The target is an antibiotic biosynthesis monooxygenase from an unclassified Shewanella.

Target sequence: MNKVTLTGYILVPEAELKAVIEALKVHSQLTKQEPGCLSFSVTQDASNPFKFYVSETFKNQQAFDHHQQRTSHSNWALVSKNVSRHYQFNSLIKD

Starting antibody Fv, numbered sequentially along each chain: VH: QVQLVQSGAEVKKPGASVKVSCKASGYTFTDDDIHWVRQAPGQRPEWMGWIDPDDGETKYSQKFQDRVNLTRDTSASTVFMELINLRFEDTAIYYCIRETERGPWGQGTLVTVSS VL: EIVLTQSPLSLPVTLGQPASISCRSSQDLLDSDDYGGVNWFQQRPGQSPRRLIYKNSERVSGVPDRFSGSGSGTDFTLRISRVEAEDIGVYYCMQKGYSPYTFGQGTRLEIK

Predicted complex (target, then binder):
């Protein structure tokens, strides 16, 4: 089965930074608890406090779809609605 | 007919390790995850982790992460669960489970930890 | 981790009568994908558990239609419309939307 990897960054509006940082902590915890989440990392850029690098890997498409469903019904979806997302979607092919 | 056949009962001392095998048949071994669950006498089942037999990827319950290791041998259609640093509370029946709606569960392997 | 609380823990039932088992989750369980909702398992004496219901209400192929599941969110029910002697055992609810997968305490069904 093909792993699903999502990498890139988000840009957070200045007025929403504090709320987004707090929501990211909970979102990260919940994502890592998903049965098919293999890794999840969000790291604030050292120079630009409004930019966060994102790297996520899921076991397969079904795991990623589950992640998207959970996320779309979560507080993260509300808090992050004005965040701009700049992602690459990579599939790690095996056999 | 789909079967998961586990190795036989084990008696171990505290501090030892145990490795339980689970041989799959009747389906394509690499198609489905194998989960491990244990059940202590009179207790609810407790999930330990899963292994994808296709690539060997694993996910463990945080409770067991430091002590459990799941592996597979694709040529033998077999997964293995190793639990190290055994304690008295590890006495349980250990089951392997094919992750589909119909299962099956293996027949279970009793591991008894006794001094 | 998600706590599942079953009620009752012991359920004596007369043959041919209905039985109901409740499962309450400590958090809302998603129920629109393969990981979602609750699963119900039956464990007969001396046997491995077997799945009866997945995704709250979907009956596994080969499971008699006297078994049904219902509920959503945090409250879920397994119902047996007419209890038969072969139904003796322990019933568990289980969730797999969050790691670790967790089970309820079990409900022991007995014929009285």
């Amino acid at each position: 089965m093909n792993k699903v990897t999502l990498t890139g960054y988000i840009l957070v509006p200045e007025a929403e930074l504090k709320a987004v940082i707090e929501a990211l902590k909970v979102h990260s915890q919940l994502t890592k608890q998903e049965p098919g989440c293999l890794s999840f990392s969000v790291t604030q850029d050292a120079s630009n406090p409004f930019k966060f690098y994102v790297s996520e890997t899921f076991k397969n498409q079904q795991a990623f779809d589950h992640h998207q469903q959970r996320t779309s019904h979560s507080n993260w979806a509300l808090v992050s609605k004005n965040v701009s997302r700049h992602y690459q979607f990579n599939s790690l092919i095996k056999d | 007919q789909v079967q998961l056949v586990q190795s036989g009962a084990e008696v171990k001392k505290p501090g030892a390790s145990v490795k339980v095998s689970c041989k799959a048949s009747g389906y394509t071994f690499t198609d489905d995850d194998i989960h491990w669950v244990r059940q202590a006498p009179g207790q609810r089942p407790e999930w330990m982790g899963w292994i994808d037999p296709d690539d060997g990827e694993t996910k463990y319950s945080q409770k067991f992460q430091d002590r459990v290791n799941l592996t597979r041998d694709t040529s033998a259609s077999t997964v293995f669960m190793e639990l190290i640093n055994l304690r008295f509370e590890d006495t349980a029946i250990y089951y392997c489970i094919r992750e589909t709606e119909r299962g099956p569960w293996g027949q279970g392997t009793l591991v008894t930890v006794s001094s | 981790e998600i706590v599942l609380t079953q009620s009752p823990l012991s359920l004596p039932v007369t043959l041919g009568q209905p039985a109901s088992i409740s499962c309450r989750s400590s958090q809302d369980l998603l129920d629109s994908d393969d990981y979602g909702g609750v699963n119900w398992f039956q464990q007969r004496p001396g046997q491995s558990p077997r799945r009866l219901i997945y995704k709250n209400s979907e009956r596994v192929s080969g499971v008699p239609d006297r078994f049904s599941g219902s509920g959503s969110g945090t409250d879920f029910t397994l119902r047996i419309s007419r209890v038969e002697a072969e139904d003796i055992g322990v019933y568990y609810c289980m969730q797999k939307g969050y790691s670790p997968y967790t089970f309820g305490q079990g409900t022991r069904l007995e014929i009285k």

All structures and binding effects described here are computed, not measured.

## Variant 1

Heavy-chain D52L and D54Y replace aspartates that form salt bridges with target K59 and K94, respectively. Light-chain L30Y replaces a leucine lying against target Q69 and R70.

The variant ranks lower than the starting design and cannot be placed reliably. Losing acids beside target lysines is a plausible cause.

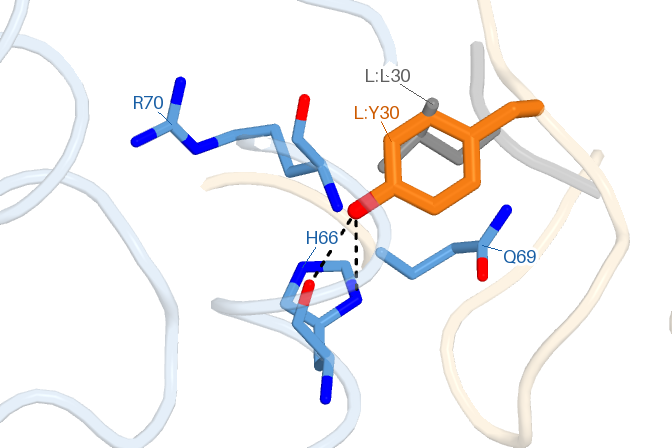
Light-chain L30Y near target H66, Q69 and R70, with the old side chain gray, the new one orange and target residues blue. These views use one predicted model apiece and draw its polar contacts as dashes; the text counts only contacts that most of the models share.

## Variant 2

Light-chain G97L adds a side chain in CDR-L3, where the glycine backbone hydrogen-bonds to target H66.

Predicted affinity increases sharply, and this becomes the working design. The leucine only grazes target P35 and H66, and the hydrogen bond disappears. Neighboring light-chain Y98 gains contact with target L30 and Q33, while light-chain L30 leaves Q69 and R70. The benefit may be indirect, with leucine reseating the loop.

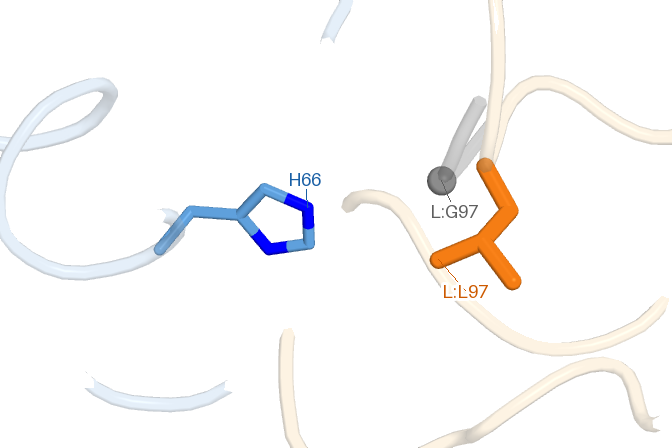
Light-chain G97L beside target H66.

## Variant 3

Heavy-chain D55G removes a salt bridge to target K3, and G56A alters a position with no lasting target contact. Light-chain Y98W enlarges the ring lying against target L30, Q33 and R70.

The predicted effect is about neutral, so nothing is kept. Tryptophan retains the tyrosine's partners. Heavy-chain E57 gains a salt bridge to target K94, and light-chain D34 a hydrogen bond to Q62, perhaps offsetting the lost acid.

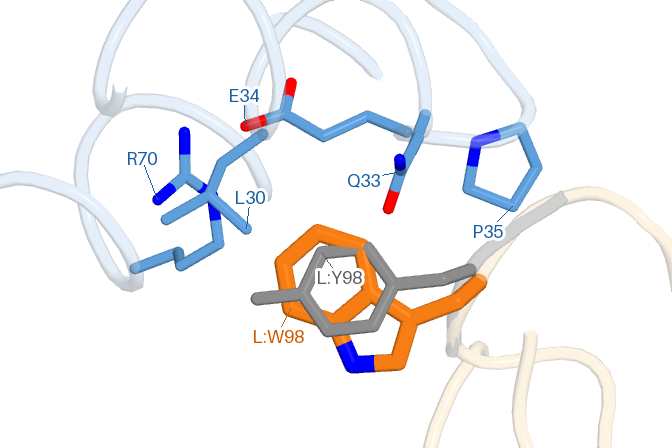
Light-chain Y98W among target L30, Q33, E34, P35 and R70.

## Variant 4

Heavy-chain P53E changes a proline that makes no consistent target contact. Light-chain Y35F alters the ring against target P35 and H66, and Y98H the ring against L30, Q33 and R70.

This variant scores far below the working design, with no dependable binding mode. The proline may help shape CDR-H2, or histidine may cover its patch poorly.

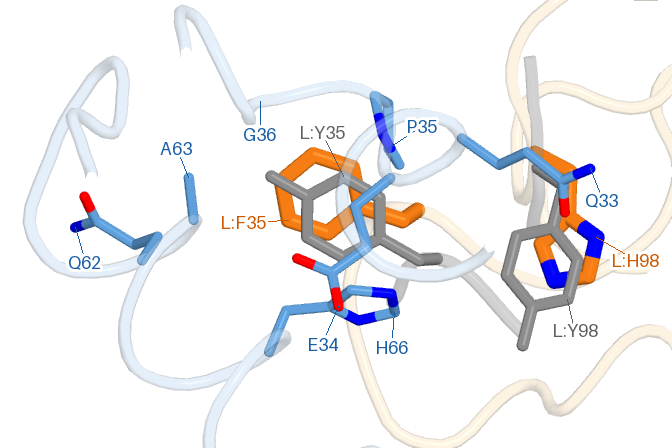
Light-chain Y35F and Y98H near target Q33, P35, Q62 and H66.

## Variant 5

Heavy-chain D52N neutralizes a salt-bridge partner of target K59. Light-chain L97I reshapes a residue skimming target P35 and H66, and Y98A removes the ring against L30, Q33 and R70.

The set is predicted to destabilize the complex greatly. Isoleucine contacts H66 and restores the backbone hydrogen bond, and heavy-chain E99 pairs with target K59. Alanine, however, only brushes Q33 and P35, so the missing aromatic surface is a likely cost.

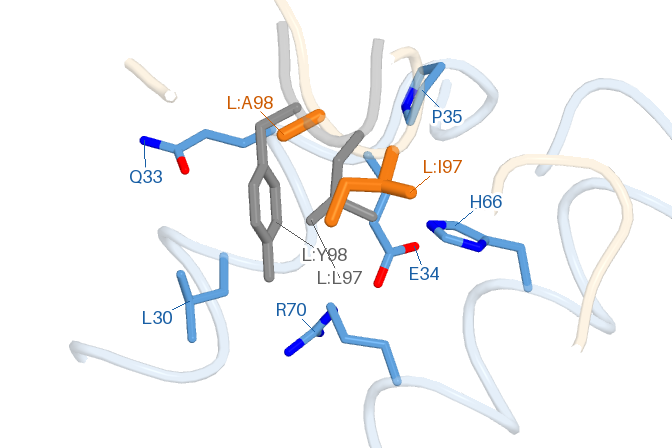
Light-chain Y98A and L97I near target L30, Q33, H66 and R70.

## Variant 6

Heavy-chain D33W replaces another acid paired with target K59. Light-chain D34N changes a residue marginally touching target Q62, and Y35T shrinks the ring against P35 and H66.

Predicted affinity decreases steeply, and the placement is uncertain. Tryptophan cannot form the salt bridge and threonine offers little packing surface, so either could contribute.

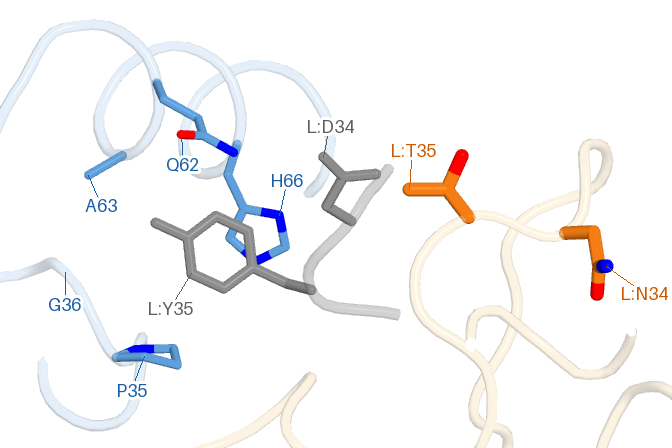
Light-chain Y35T and D34N, overlaid on the earlier pose, near target P35, Q62 and H66.

## Variant 7

Heavy-chain W50F replaces an indole that hydrogen-bonds to the target P35 backbone and rests against L38 and K59. Heavy-chain D52E lengthens an acid paired with target K59, and light-chain Y35G deletes the ring against P35 and H66.

The variant ranks much lower, and no trustworthy pose emerges. Phenylalanine lacks the indole's hydrogen-bond donor and glycine has no side chain, which probably weakens the hold around P35.

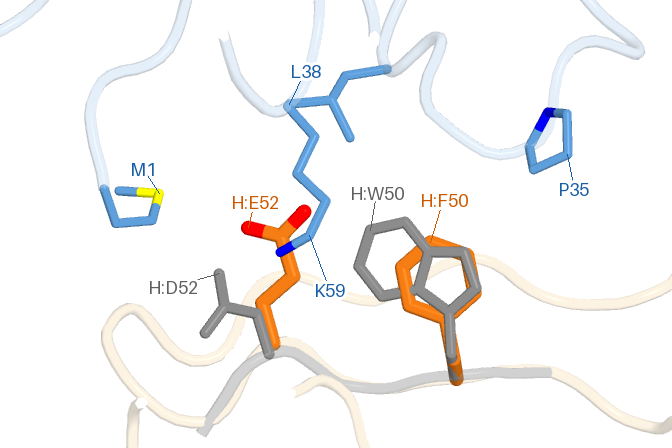
Heavy-chain W50F and D52E, overlaid on the earlier pose, near target M1, P35, L38 and K59.

## Variant 8

Heavy-chain D52K reverses a charge paired with target K59. It comes with heavy-chain G56A, at a position without stable contacts, and light-chain Y98W, against target L30, Q33 and R70.

The predicted effect is positive, and all three substitutions enter the working design. The lysine lies along target K59 and hydrogen-bonds to the M1 backbone, as does heavy-chain D54. Heavy-chain E99 pairs with target K59, perhaps compensating for the reversal, while heavy-chain D55 loses its bridge to K3. The tryptophan keeps the same partners. Since G56A and Y98W also appear in neutral variant 3, no substitution earns the credit alone.

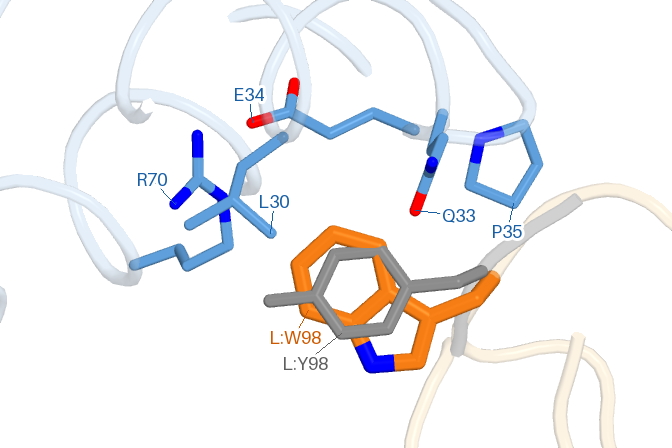
Light-chain Y98W with target L30, Q33, E34, P35 and R70.

## Variant 9

Heavy-chain D55G removes an acid now only grazing target K3. Light-chain L30S changes a residue with no persistent contact, and K96N one that just reaches target P35.

The variant scores far below the working design and has no reliable pose. Such faint contacts do not explain the loss.

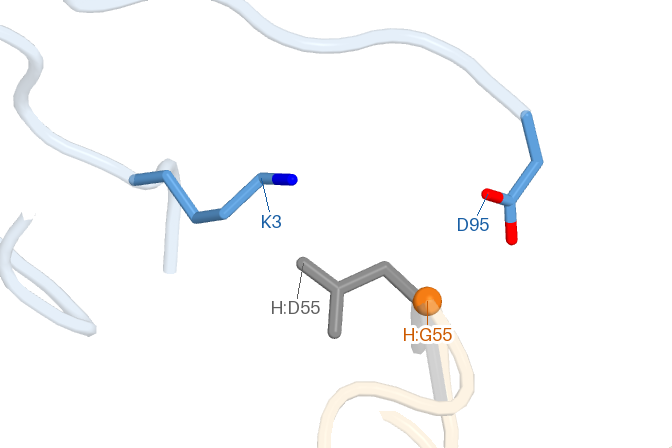
Heavy-chain D55G, overlaid on the earlier pose, near target K3 and D95.

## Variant 10

Heavy-chain D54V replaces a residue hydrogen-bonded to the target M1 backbone, and K59Y a lysine bonded to the backbone of target K32, E34 and C37. Light-chain D33V replaces a hydrogen-bond partner of target H66.

The predicted effect is strongly negative, and the binding mode is unresolved. An ammonium group suits a cluster of backbone carbonyls in a way tyrosine probably cannot, though the valines also remove polar groups.

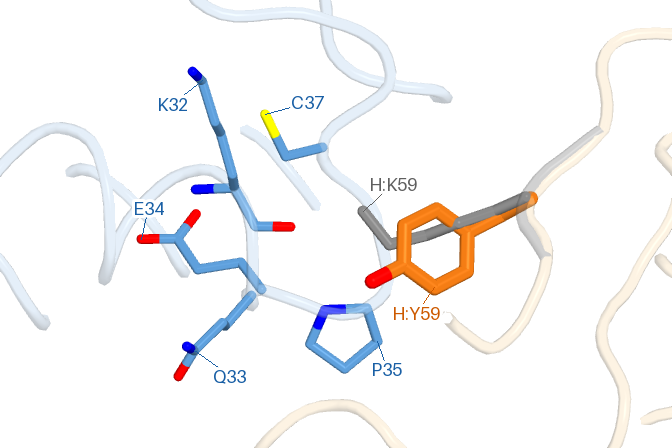
Heavy-chain K59Y, overlaid on the earlier pose, beside target K32, E34, P35 and C37.

## Variant 11

Light-chain K96N is tested alone, replacing the CDR-L3 lysine that skims target P35.

It is predicted to destabilize the complex severely, leaving the pose in doubt. This substitution could therefore account for variant 9 by itself. Target contacts offer no explanation, but the lysine may support the antibody's own loop structure.

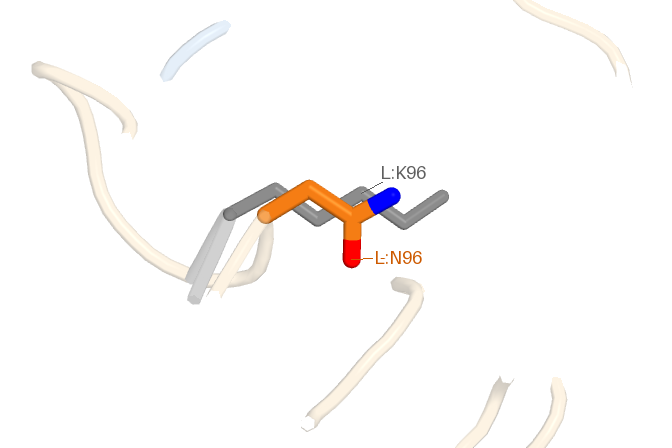
Light-chain K96N, overlaid on the earlier pose, with no target residue close enough to draw.

## Variant 12

Heavy-chain D55S and light-chain K96E change residues in slight contact with target K3 and P35, respectively. Light-chain S99T alters a residue whose backbone hydrogen-bonds to that of target Q33.

The variant ranks far lower and cannot be positioned with confidence. Given variant 11, losing light-chain K96 is the leading suspect.

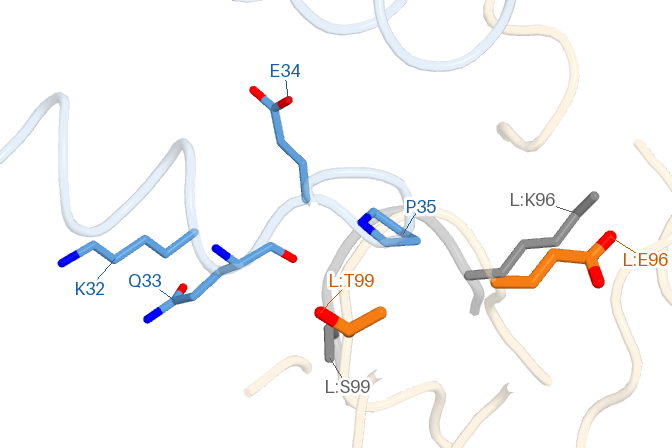
Light-chain S99T and K96E, overlaid on the earlier pose, near target K32, Q33, E34 and P35.

## Variant 13

Heavy-chain E57Q neutralizes an acid that pairs with target K3 and lies against L38. Light-chain S32D replaces a hydrogen-bond partner of target Q69, and L97S the leucine skimming P35 and H66.

Predicted affinity decreases greatly. Glutamine keeps L38 but loses K3. The new aspartate takes over H66 from light-chain D33, and the serine's backbone bonds to H66 as glycine's did. Losing the salt bridge and undoing the leucine's effect are both plausible costs.

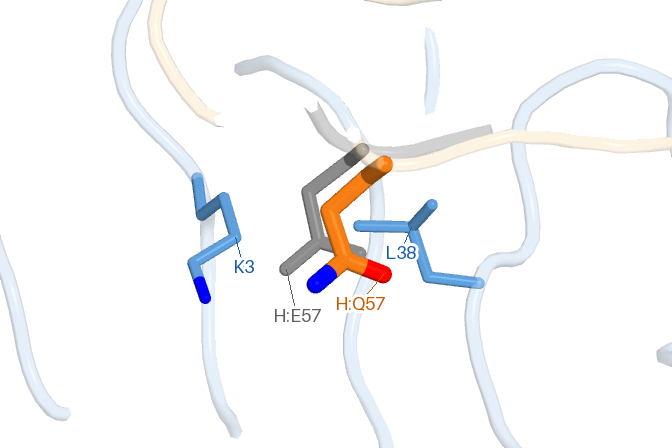
Heavy-chain E57Q beside target K3 and L38.

## Variant 14

Heavy-chain K52D restores the original aspartate where lysine touches target M1 and K59. Light-chain Y35F removes the hydroxyl from the ring against target P35 and H66, and S99V changes the residue backbone-bonded to Q33.

The variant scores above the working design and replaces it. The aspartate bridges target K59 and K94, and heavy-chain D55 regains K3, although heavy-chain E99 releases target K59. Phenylalanine adds contact with Q62, while valine keeps the backbone bond and nestles against Q33 and P35. Better charge matching and extra nonpolar contact may both help.

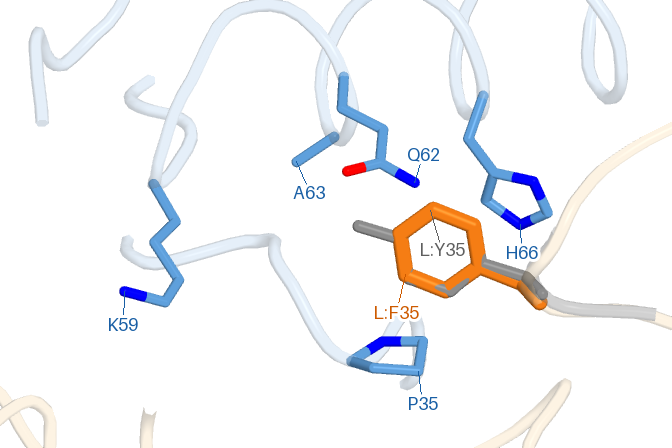
Light-chain Y35F among target P35, K59, Q62, A63 and H66.

## Variant 15

Heavy-chain D52E lengthens the acid bridging target K59 and K94, and E57I replaces the one paired with K3. Light-chain Y101R replaces a ring resting on target P35.

Together they are predicted to destabilize the complex greatly. The new glutamate switches to K3, isoleucine touches K3 and L38 without a charge, and arginine finds no lasting partner. Heavy-chain W50 also loses its hydrogen bond to P35, suggesting disruption of both the charge network and the proline's surroundings.

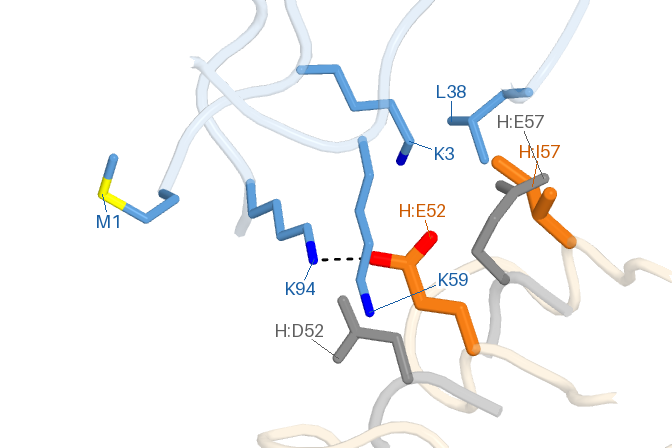
Heavy-chain D52E and E57I near target K3, L38, K59 and K94.

## Variant 16

Heavy-chain E57S shortens the acid touching target K3 and L38. Light-chain L97M changes the leucine grazing target Q33, P35 and H66, and V99M the valine against Q33 and P35.

The predicted effect is strongly negative. Light-chain M99 preserves the valine's contacts and M97 stays peripheral, but serine scarcely reaches K3. Heavy-chain W50 loses its bond to P35, and D52 its bridge to target K59, so the cost may lie mainly in CDR-H2.

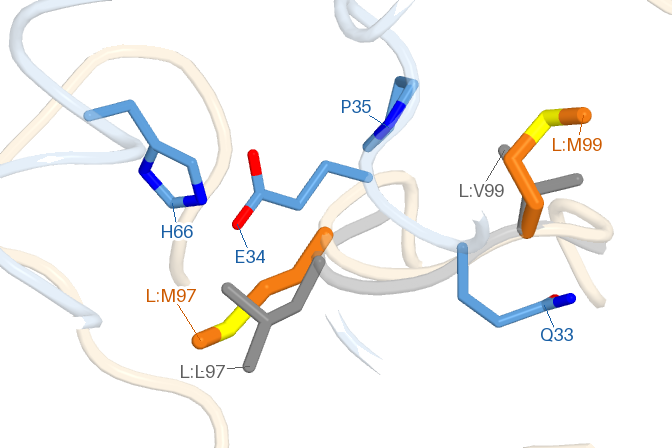
Light-chain V99M and L97M near target Q33, E34, P35 and H66.

## What the predictions favor

Variant 14 is the best design overall. It ranks far higher than the start, has a confidently modelled interface, and carries heavy-chain G56A with light-chain Y35F, G97L, Y98W and S99V.

Final sequence: VH: QVQLVQSGAEVKKPGASVKVSCKASGYTFTDDDIHWVRQAPGQRPEWMGWIDPDDAETKYSQKFQDRVNLTRDTSASTVFMELINLRFEDTAIYYCIRETERGPWGQGTLVTVSS VL: EIVLTQSPLSLPVTLGQPASISCRSSQDLLDSDDFGGVNWFQQRPGQSPRRLIYKNSERVSGVPDRFSGSGSGTDFTLRISRVEAEDIGVYYCMQKLWVPYTFGQGTRLEIK

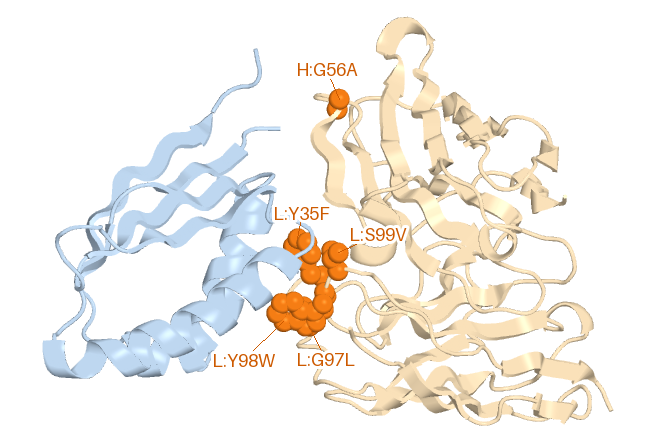
The final complex, with the target pale blue, the binder pale orange and side chains that differ from the start as orange spheres.

The predictions favor acids facing target K3, K59 and K94, supplied by heavy-chain D33, D52, D55 and E57. Position 52 can accommodate lysine, but every variant that removes the charge at 57 ranks much lower. The target loop around P35 suits hydrogen-bond donors for its backbone, heavy-chain W50 and K59, and nonpolar cover from light-chain F35, V99 and Y101.

On the target helices, the favored partners are a large aromatic at light-chain 98 against L30, Q33 and R70, and polar light-chain S32 and D33 for Q69 and H66.

The models argue against shrinking the aromatics or stripping acids from the lysine patch, though that evidence comes from combined substitutions. The two isolated results favor leucine at light-chain 97 and keeping lysine at 96, even though both side chains make little contact with the target.